# Design review: a minibinder for a Rothia XRE family regulator

The target is an XRE family transcriptional regulator from Rothia.

Target sequence: MSYKEQIARNVRAEMARQGLTQRELATVLNVSRQSVNSRLTCKVEFKVNELKLIADHLGIDVENLYKTSGAQVVAA

Starting minibinder: SLAERLRRLRDAHEHLRNERDPDRQANGLDRLQDAIAELKRQARDAGDRETFERADRLKKRLERLKRRFRAFISQ

Here is the predicted structure of the unmutated complex.
Amino acid sequence: MSYKEQIARNVRAEMARQGLTQRELATVLNVSRQSVNSRLTCKVEFKVNELKLIADHLGIDVENLYKTSGAQVVAA
Amino acid sequence: SLAERLRRLRDAHEHLRNERDPDRQANGLDRLQDAIAELKRQARDAGDRETFERADRLKKRLERLKRRFRAFISQ
């Protein structure tokens, strides 16, 4: 599974856990609902600043949106 | 022109690797993401396979940099 698919899956999971709708997410990110859908369906990759806004709104650490299976930080 | 744009983006990526401020890291990553996507589109439209492939490799390097920076960005 690709990195952007894992991120989108994490965002969808947090939205479901907290009852955040795509409409509300569009407001948080100040973009159209279509733009939100494109990101959630992996047509467009989430920007870092968008993930920070989502995490701030949900009251979570943005790292939770980046986590992957076998979750070790890969050194550059 | 496309080759020059690629060189500028490669230079920006190398400069960003040394950035220590989390806000400038996030902003730099996002600006490079957009710029690389635009360069790939332009290269595709021009039939410039070499520039397209090099820009795609730079996109993958940027994704790796995002992973390295994520601990700082989470602050």
């Amino acid at each position: 599974m690709s990195y952007k698919e894992q991120i989108a899956r994490n965002v969808r999971a947090e939205m479901a856990r907290q009852g955040l709708t795509q409409r509300e997410l569009a407001t948080v990110l100040n973009v159209s609902r279509q733009s939100v859908n494109s990101r959630l369906t992996c047509k467009v990759e989430f920007k870092v600043n968008e993930l920070k806004l989502i995490a701030d709104h949900l009251g979570i650490d943005v790292e939770n949106l980046y986590k992957t299976s076998g979750a070790q930080v890969v050194a550059a | 022109s496309l080759a020059e744009r690629l060189r500028r983006l490669r230079d920006a990526h190398e400069h960003l690797r040394n950035e220590r401020d989390p806000d400038r890291q996030a902003n730099g990553l996002d600006r490079l993401q957009d710029a690389i996507a635009e360069l790939k589109r332009q290269a595709r439209d021009a039939g410039d396979r070499e520039t397209f492939e090099r820009a795609d490799r730079l996109k993958k390097r940027l994704e790796r940099l995002k992973r390295r920076f994520r601990a700082f960005i989470s602050q």

All structures and binding outcomes here are predictions, with no experimental measurements behind them.

## A37E, K66I and R70L

This candidate replaces the binder's Ala37 in helix 2, along with Lys66 and Arg70 in helix 3. The starting design has no reliable docked position, so the old residues have no contacts to assign.

The result is a large predicted gain, and the candidate becomes the current lead. Ile66 packs against the target's Val48, and Leu70 against its Val62 and Tyr66. Trading long, charged side chains for hydrophobic ones probably suits this nonpolar patch. Glu37 sits near the target's like-charged Glu45, which looks less helpful, but the three effects cannot be separated.

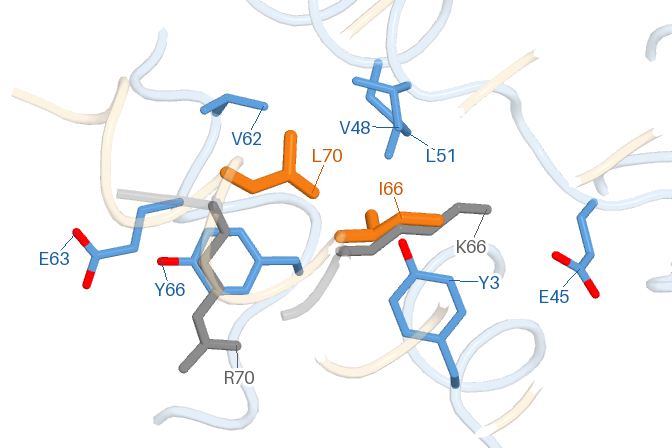
R70L and K66I near the target's Val48, Val62 and Tyr66, with old side chains in gray, new ones in orange and target residues in blue. Dashes in these pictures mark polar contacts in a single prediction; the description keeps to bonds found in a majority of the models.

## Q33M

The binder's Gln33, in helix 2, hydrogen-bonds to and packs against Glu45 in a target loop.

With methionine there, the modelled interaction gets weaker. Met33 only grazes Glu45. It has similar reach but no amide to donate a hydrogen bond, which likely makes it a poor partner for a carboxylate.

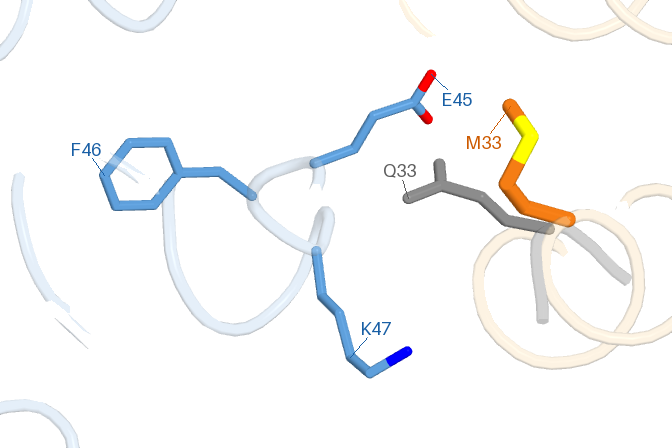
Q33M beside the target's Glu45, Phe46 and Lys47.

## A26I

Ala26, in binder helix 2, lightly brushes the target's Val48, Asn49 and Lys52.

Predicted binding is essentially unchanged, and alanine stays. Ile26 packs against Val48 and Asn49. Elsewhere, the binder's Ile66 gains contact with the target's Tyr66, while its Ser74 meets Asp61 and hydrogen-bonds to the Val62 backbone. However, the binder's Asp23 loses its salt bridge to Lys52, and its Asn27 and Asp30 each lose a hydrogen bond to Asn49. The extra packing appears to be offset by lost polar contacts.

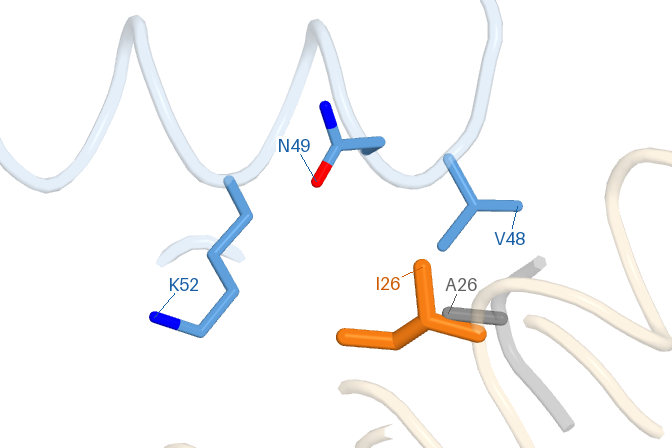
A26I with the target's Val48, Asn49 and Lys52.

## A26K

The same lightly touching alanine now becomes lysine.

A large predicted loss follows. Lys26 packs against the target's Val48 and Asn49 and hydrogen-bonds to Asn49, but the binder's Asp23 again loses its bridge to Lys52. Isoleucine broke that bridge at no net cost, so the difference may be the positive charge placed near the target's Lys47 and Lys52.

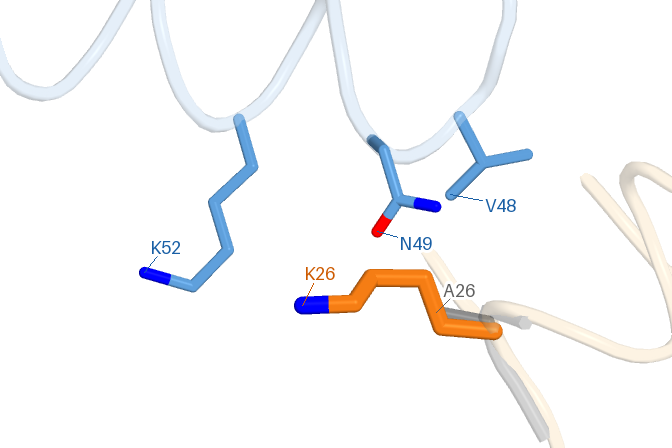
A26K with the target's Val48, Asn49 and Lys52.

## E63L

The binder's Glu63, in helix 3, packs against the target's Tyr3 and lies near its like-charged Glu45.

Leucine reduces predicted binding. It keeps the Tyr3 packing and removes the apparent repulsion, so the contacts do not explain this result. Glu63 is retained.

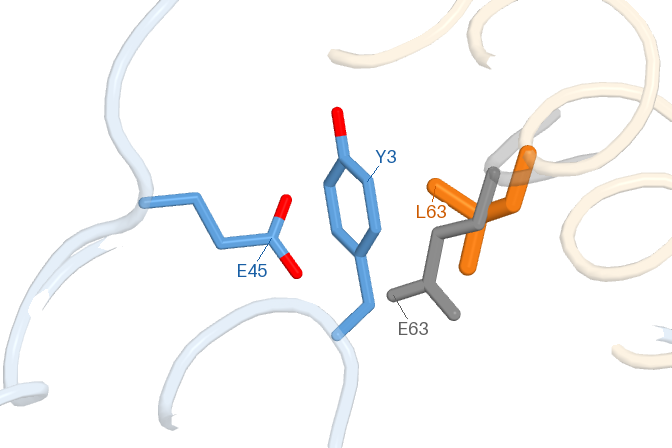
E63L with the target's Tyr3 and Glu45.

## K59Q

Lys59, in binder helix 3, forms a salt bridge with the target's Glu45.

The glutamine candidate shows a predicted loss. Gln59 makes no lasting contact with the target, and giving up the bridge with nothing in its place is a plausible cause.

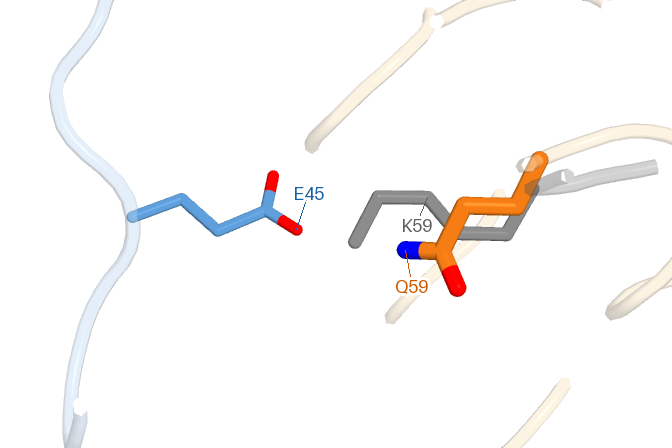
K59Q near the target's Glu45.

## K59H

Here histidine replaces the same salt-bridging lysine.

The modelled interaction gets stronger, and K59H joins the current lead. His59 hydrogen-bonds to the target's Glu45, so a full salt bridge seems unnecessary. The less flexible histidine may make its contact at a lower cost in motion, though the contacts alone do not establish this.

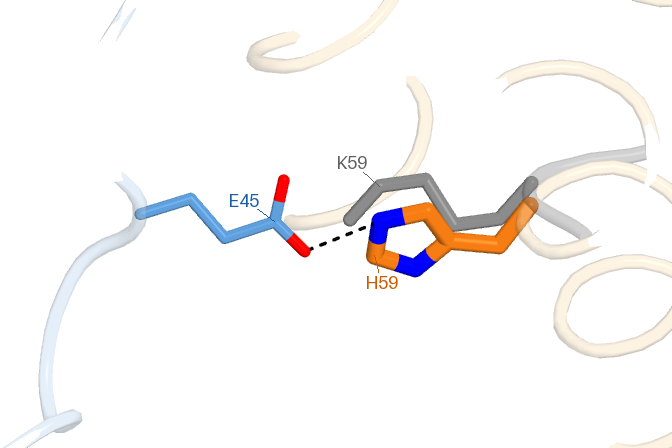
K59H near the target's Glu45.

## D30W

The binder's Asp30, in helix 2, packs against the target's Lys47 and Val48. It also hydrogen-bonds to the backbone of Val48 and Asn49 and to the Asn49 side chain.

Predicted binding is greatly reduced with tryptophan. The binder docks differently, with Trp30 against the target's Tyr3 and Tyr66. A small carboxylate is well suited to the exposed backbone NH groups at the start of a helix, where Val48 and Asn49 sit. A bulky indole cannot accept those hydrogen bonds, which probably costs the binder an anchor.

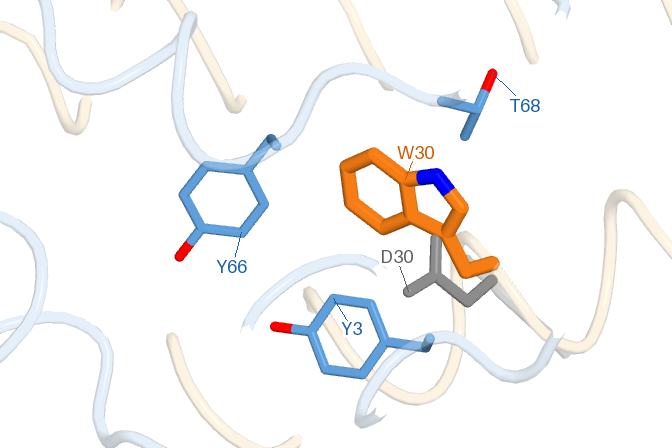
D30W with the target's Tyr3, Tyr66 and Thr68, the old binder superimposed on the new pose.

## R67L

Arg67, in binder helix 3, packs against the target's Tyr3 and hydrogen-bonds to its Gln6.

This substitution brings a large predicted gain and is carried into the current lead. Leu67 gives up the hydrogen bond but packs against both Tyr3 and Tyr66 of the target. Lying beside the binder's Ile66 and Leu70, it likely extends a hydrophobic face that suits the aromatic rings better than arginine does.

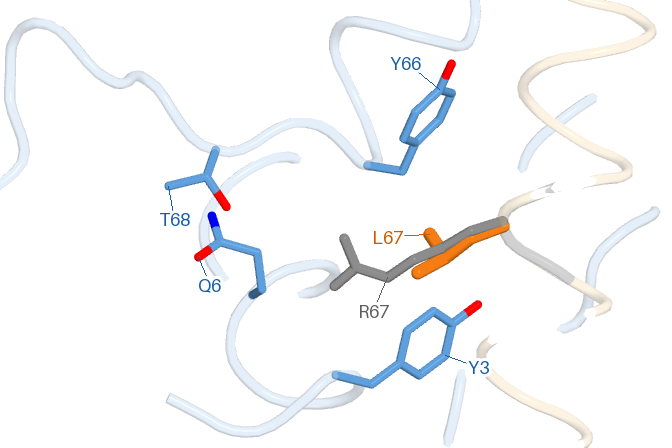
R67L with the target's Tyr3, Gln6, Tyr66 and Thr68.

## Q33N

The binder's Gln33, which both packs against and hydrogen-bonds to the target's Glu45, is shortened to asparagine.

The modelled interaction gets much weaker. Asn33 keeps the hydrogen bond but loses the packing. Together with the methionine result, this suggests that the position needs both glutamine's length and its amide, although the contacts do not explain why asparagine costs so much.

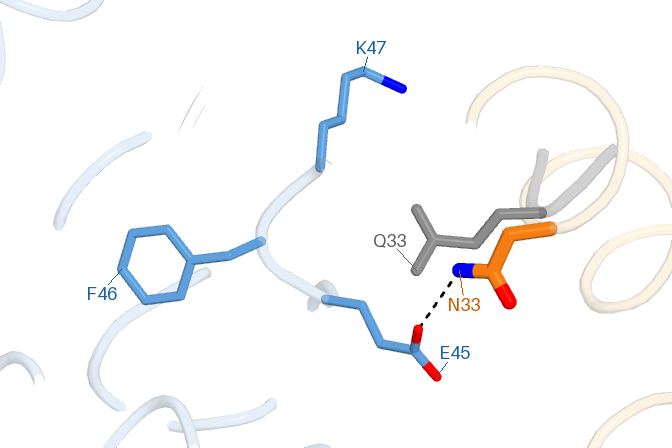
Q33N beside the target's Glu45, Phe46 and Lys47.

## D23K, A26L and D30F

All three substitutions fall in binder helix 2. Asp23 forms the salt bridge to the target's Lys52, Ala26 brushes the nearby surface, and Asp30 holds the segment from Lys47 to Asn49.

The predicted loss is large, and the candidate has no reliable binding mode. Lys23 would face another positive charge, and Phe30 cannot reproduce the aspartate's hydrogen bonds. The second point agrees with D30W, but no single substitution can be blamed.

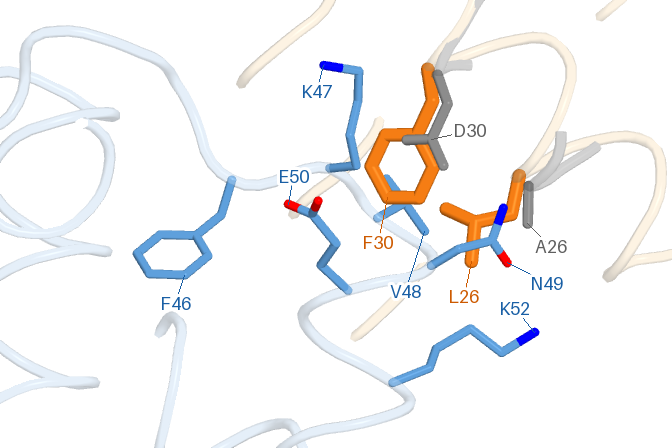
D30F and A26L superimposed on the earlier design's pose, near target residues Phe46 to Glu50 and Lys52.

## N18R

Asn18, in binder helix 1, has no persistent contact with the target.

Arginine leaves predicted binding about where it was and is not adopted. It makes no lasting contact either, presumably because the position lies away from the interface.

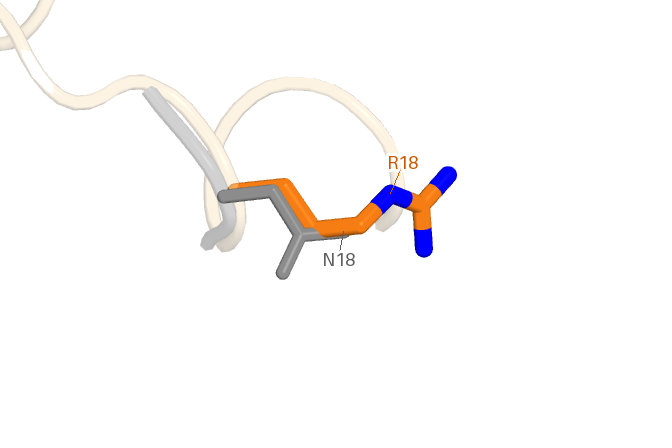
N18R, with no target residue close enough to be drawn.

## D34Q

The binder's Asp34, in helix 2, forms a salt bridge with Lys47 in the target loop.

Glutamine causes a large predicted loss, and the model no longer places the binder with confidence. Since this is the only substitution, the charge pair is probably important for positioning helix 2, and a longer, neutral amide does not stand in for it.

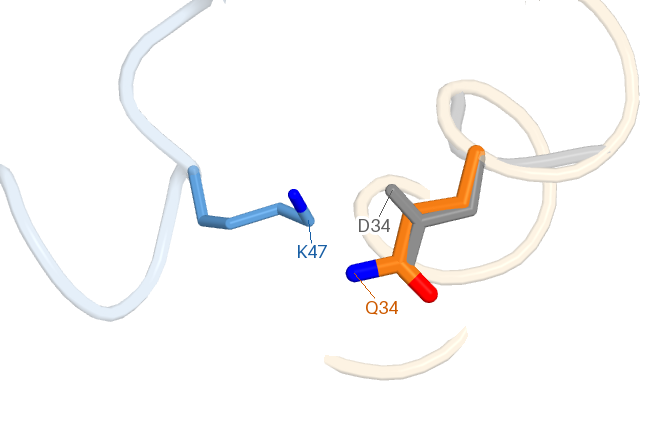
D34Q superimposed on the earlier design's pose, beside the target's Lys47.

## D23S, L70Y and S74D

In the current lead, Asp23 pairs with the target's Lys52 and Leu70 packs against its Tyr66. Ser74, in the loop after binder helix 3, hydrogen-bonds to the target's Asp61.

Predicted binding falls sharply. Tyr70 packs broadly against the target's Val48, Leu51, Val62 and Tyr66. Asp74 packs against its Asp61 and Val62 and hydrogen-bonds to the backbone of Val62 and Glu63, but sits near the negative charges of Asp61 and Glu63. Ser23 makes no lasting contact, and the binder's Gln75 loses its backbone hydrogen bond to Asp61. Repulsion and lost polar contacts may outweigh the added packing, though the individual effects are unresolved.

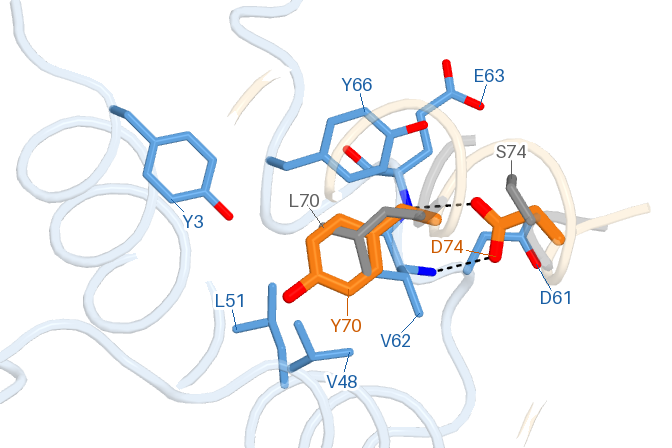
L70Y and S74D with the target's Val48, Leu51, Asp61, Val62, Glu63 and Tyr66.

## H59Q

The binder's His59, hydrogen-bonded to the target's Glu45, becomes glutamine.

There is no appreciable predicted change, and histidine stays. Gln59 makes only a glancing contact with Glu45. This is surprising, since glutamine earlier trailed lysine, which trailed histidine. The lead has since acquired Leu67, which may make position 59 matter less, but histidine's advantage is uncertain.

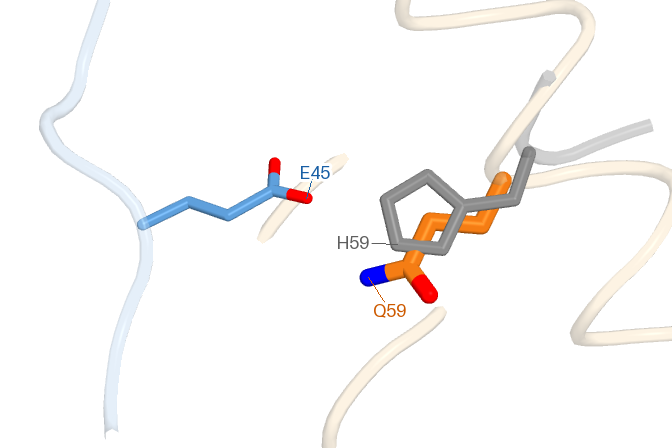
H59Q near the target's Glu45.

## D30Y, Q33H and L70W

This candidate puts aromatic rings at three binder positions. Asp30 grips the target from Lys47 to Asn49, Gln33 engages its Glu45, and Leu70 rests on its Tyr66.

The modelled interaction is far weaker, with no dependable docked position. Losing Asp30 and Gln33 is a likely cause, given the single substitutions at those sites. The effect of Trp70 alone is unknown.

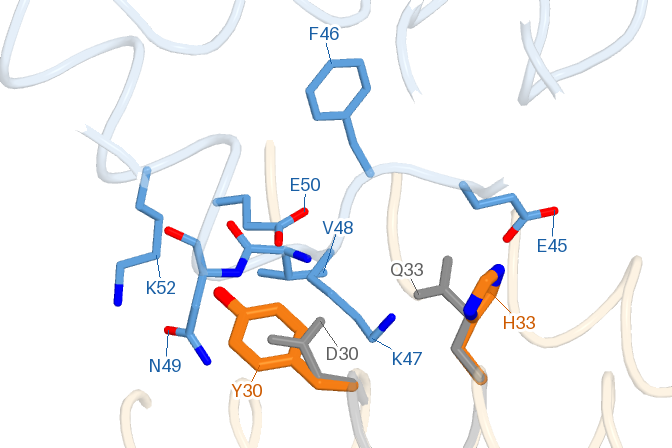
D30Y and Q33H superimposed on the earlier design's pose, near target residues Glu45 to Glu50 and Lys52.

## The best design and what the predictions favor

The best design carries A37E, K59H, K66I, R67L and R70L. It shows a large predicted gain over the start and has a confidently modelled interface.

Final sequence: SLAERLRRLRDAHEHLRNERDPDRQANGLDRLQDAIEELKRQARDAGDRETFERADRLHKRLERLILRFLAFISQ

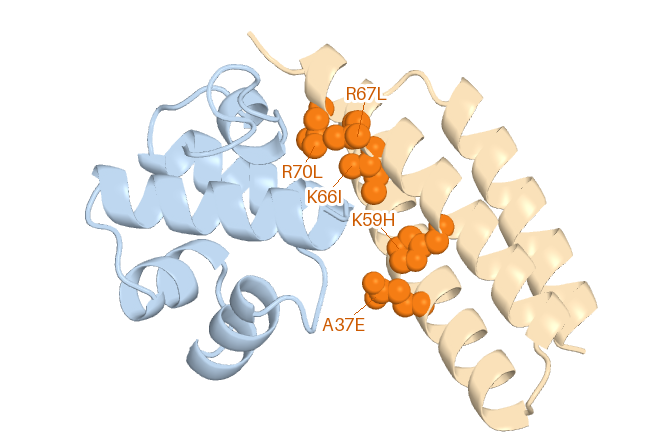
The final complex, with the target in pale blue, the binder in pale orange and side chains that differ from the start as orange spheres.

On binder helix 3, the predictions favor aliphatic side chains facing the target's Tyr3, Val48 and Tyr66. Ile66, Leu67 and Leu70 supply them, though only Leu67 was tested alone. The binder's Leu29 and Phe69 also pack against Val48, and its Ile73 against Lys52, but none was varied.

On helix 2, they favor precisely fitted polar residues: Asp30 for the target's Val48 and Asn49 backbone, Gln33 for Glu45 and Asp34 for Lys47. The binder's Asp23 and Asn27 add contacts to Lys52 and Asn49, while its Ser74 and Gln75 reach Asp61. Histidine is a reasonable choice at binder position 59, and glutamate is preferred to leucine at 63.

The predictions argue against aromatic rings at binder position 30, lysine at 26, a shorter or nonpolar residue at 33 and loss of the charge at 34. An acid at 74 is also suspect. Added packing looks most useful on the target's hydrophobic patch, provided the polar anchors of helix 2 stay intact.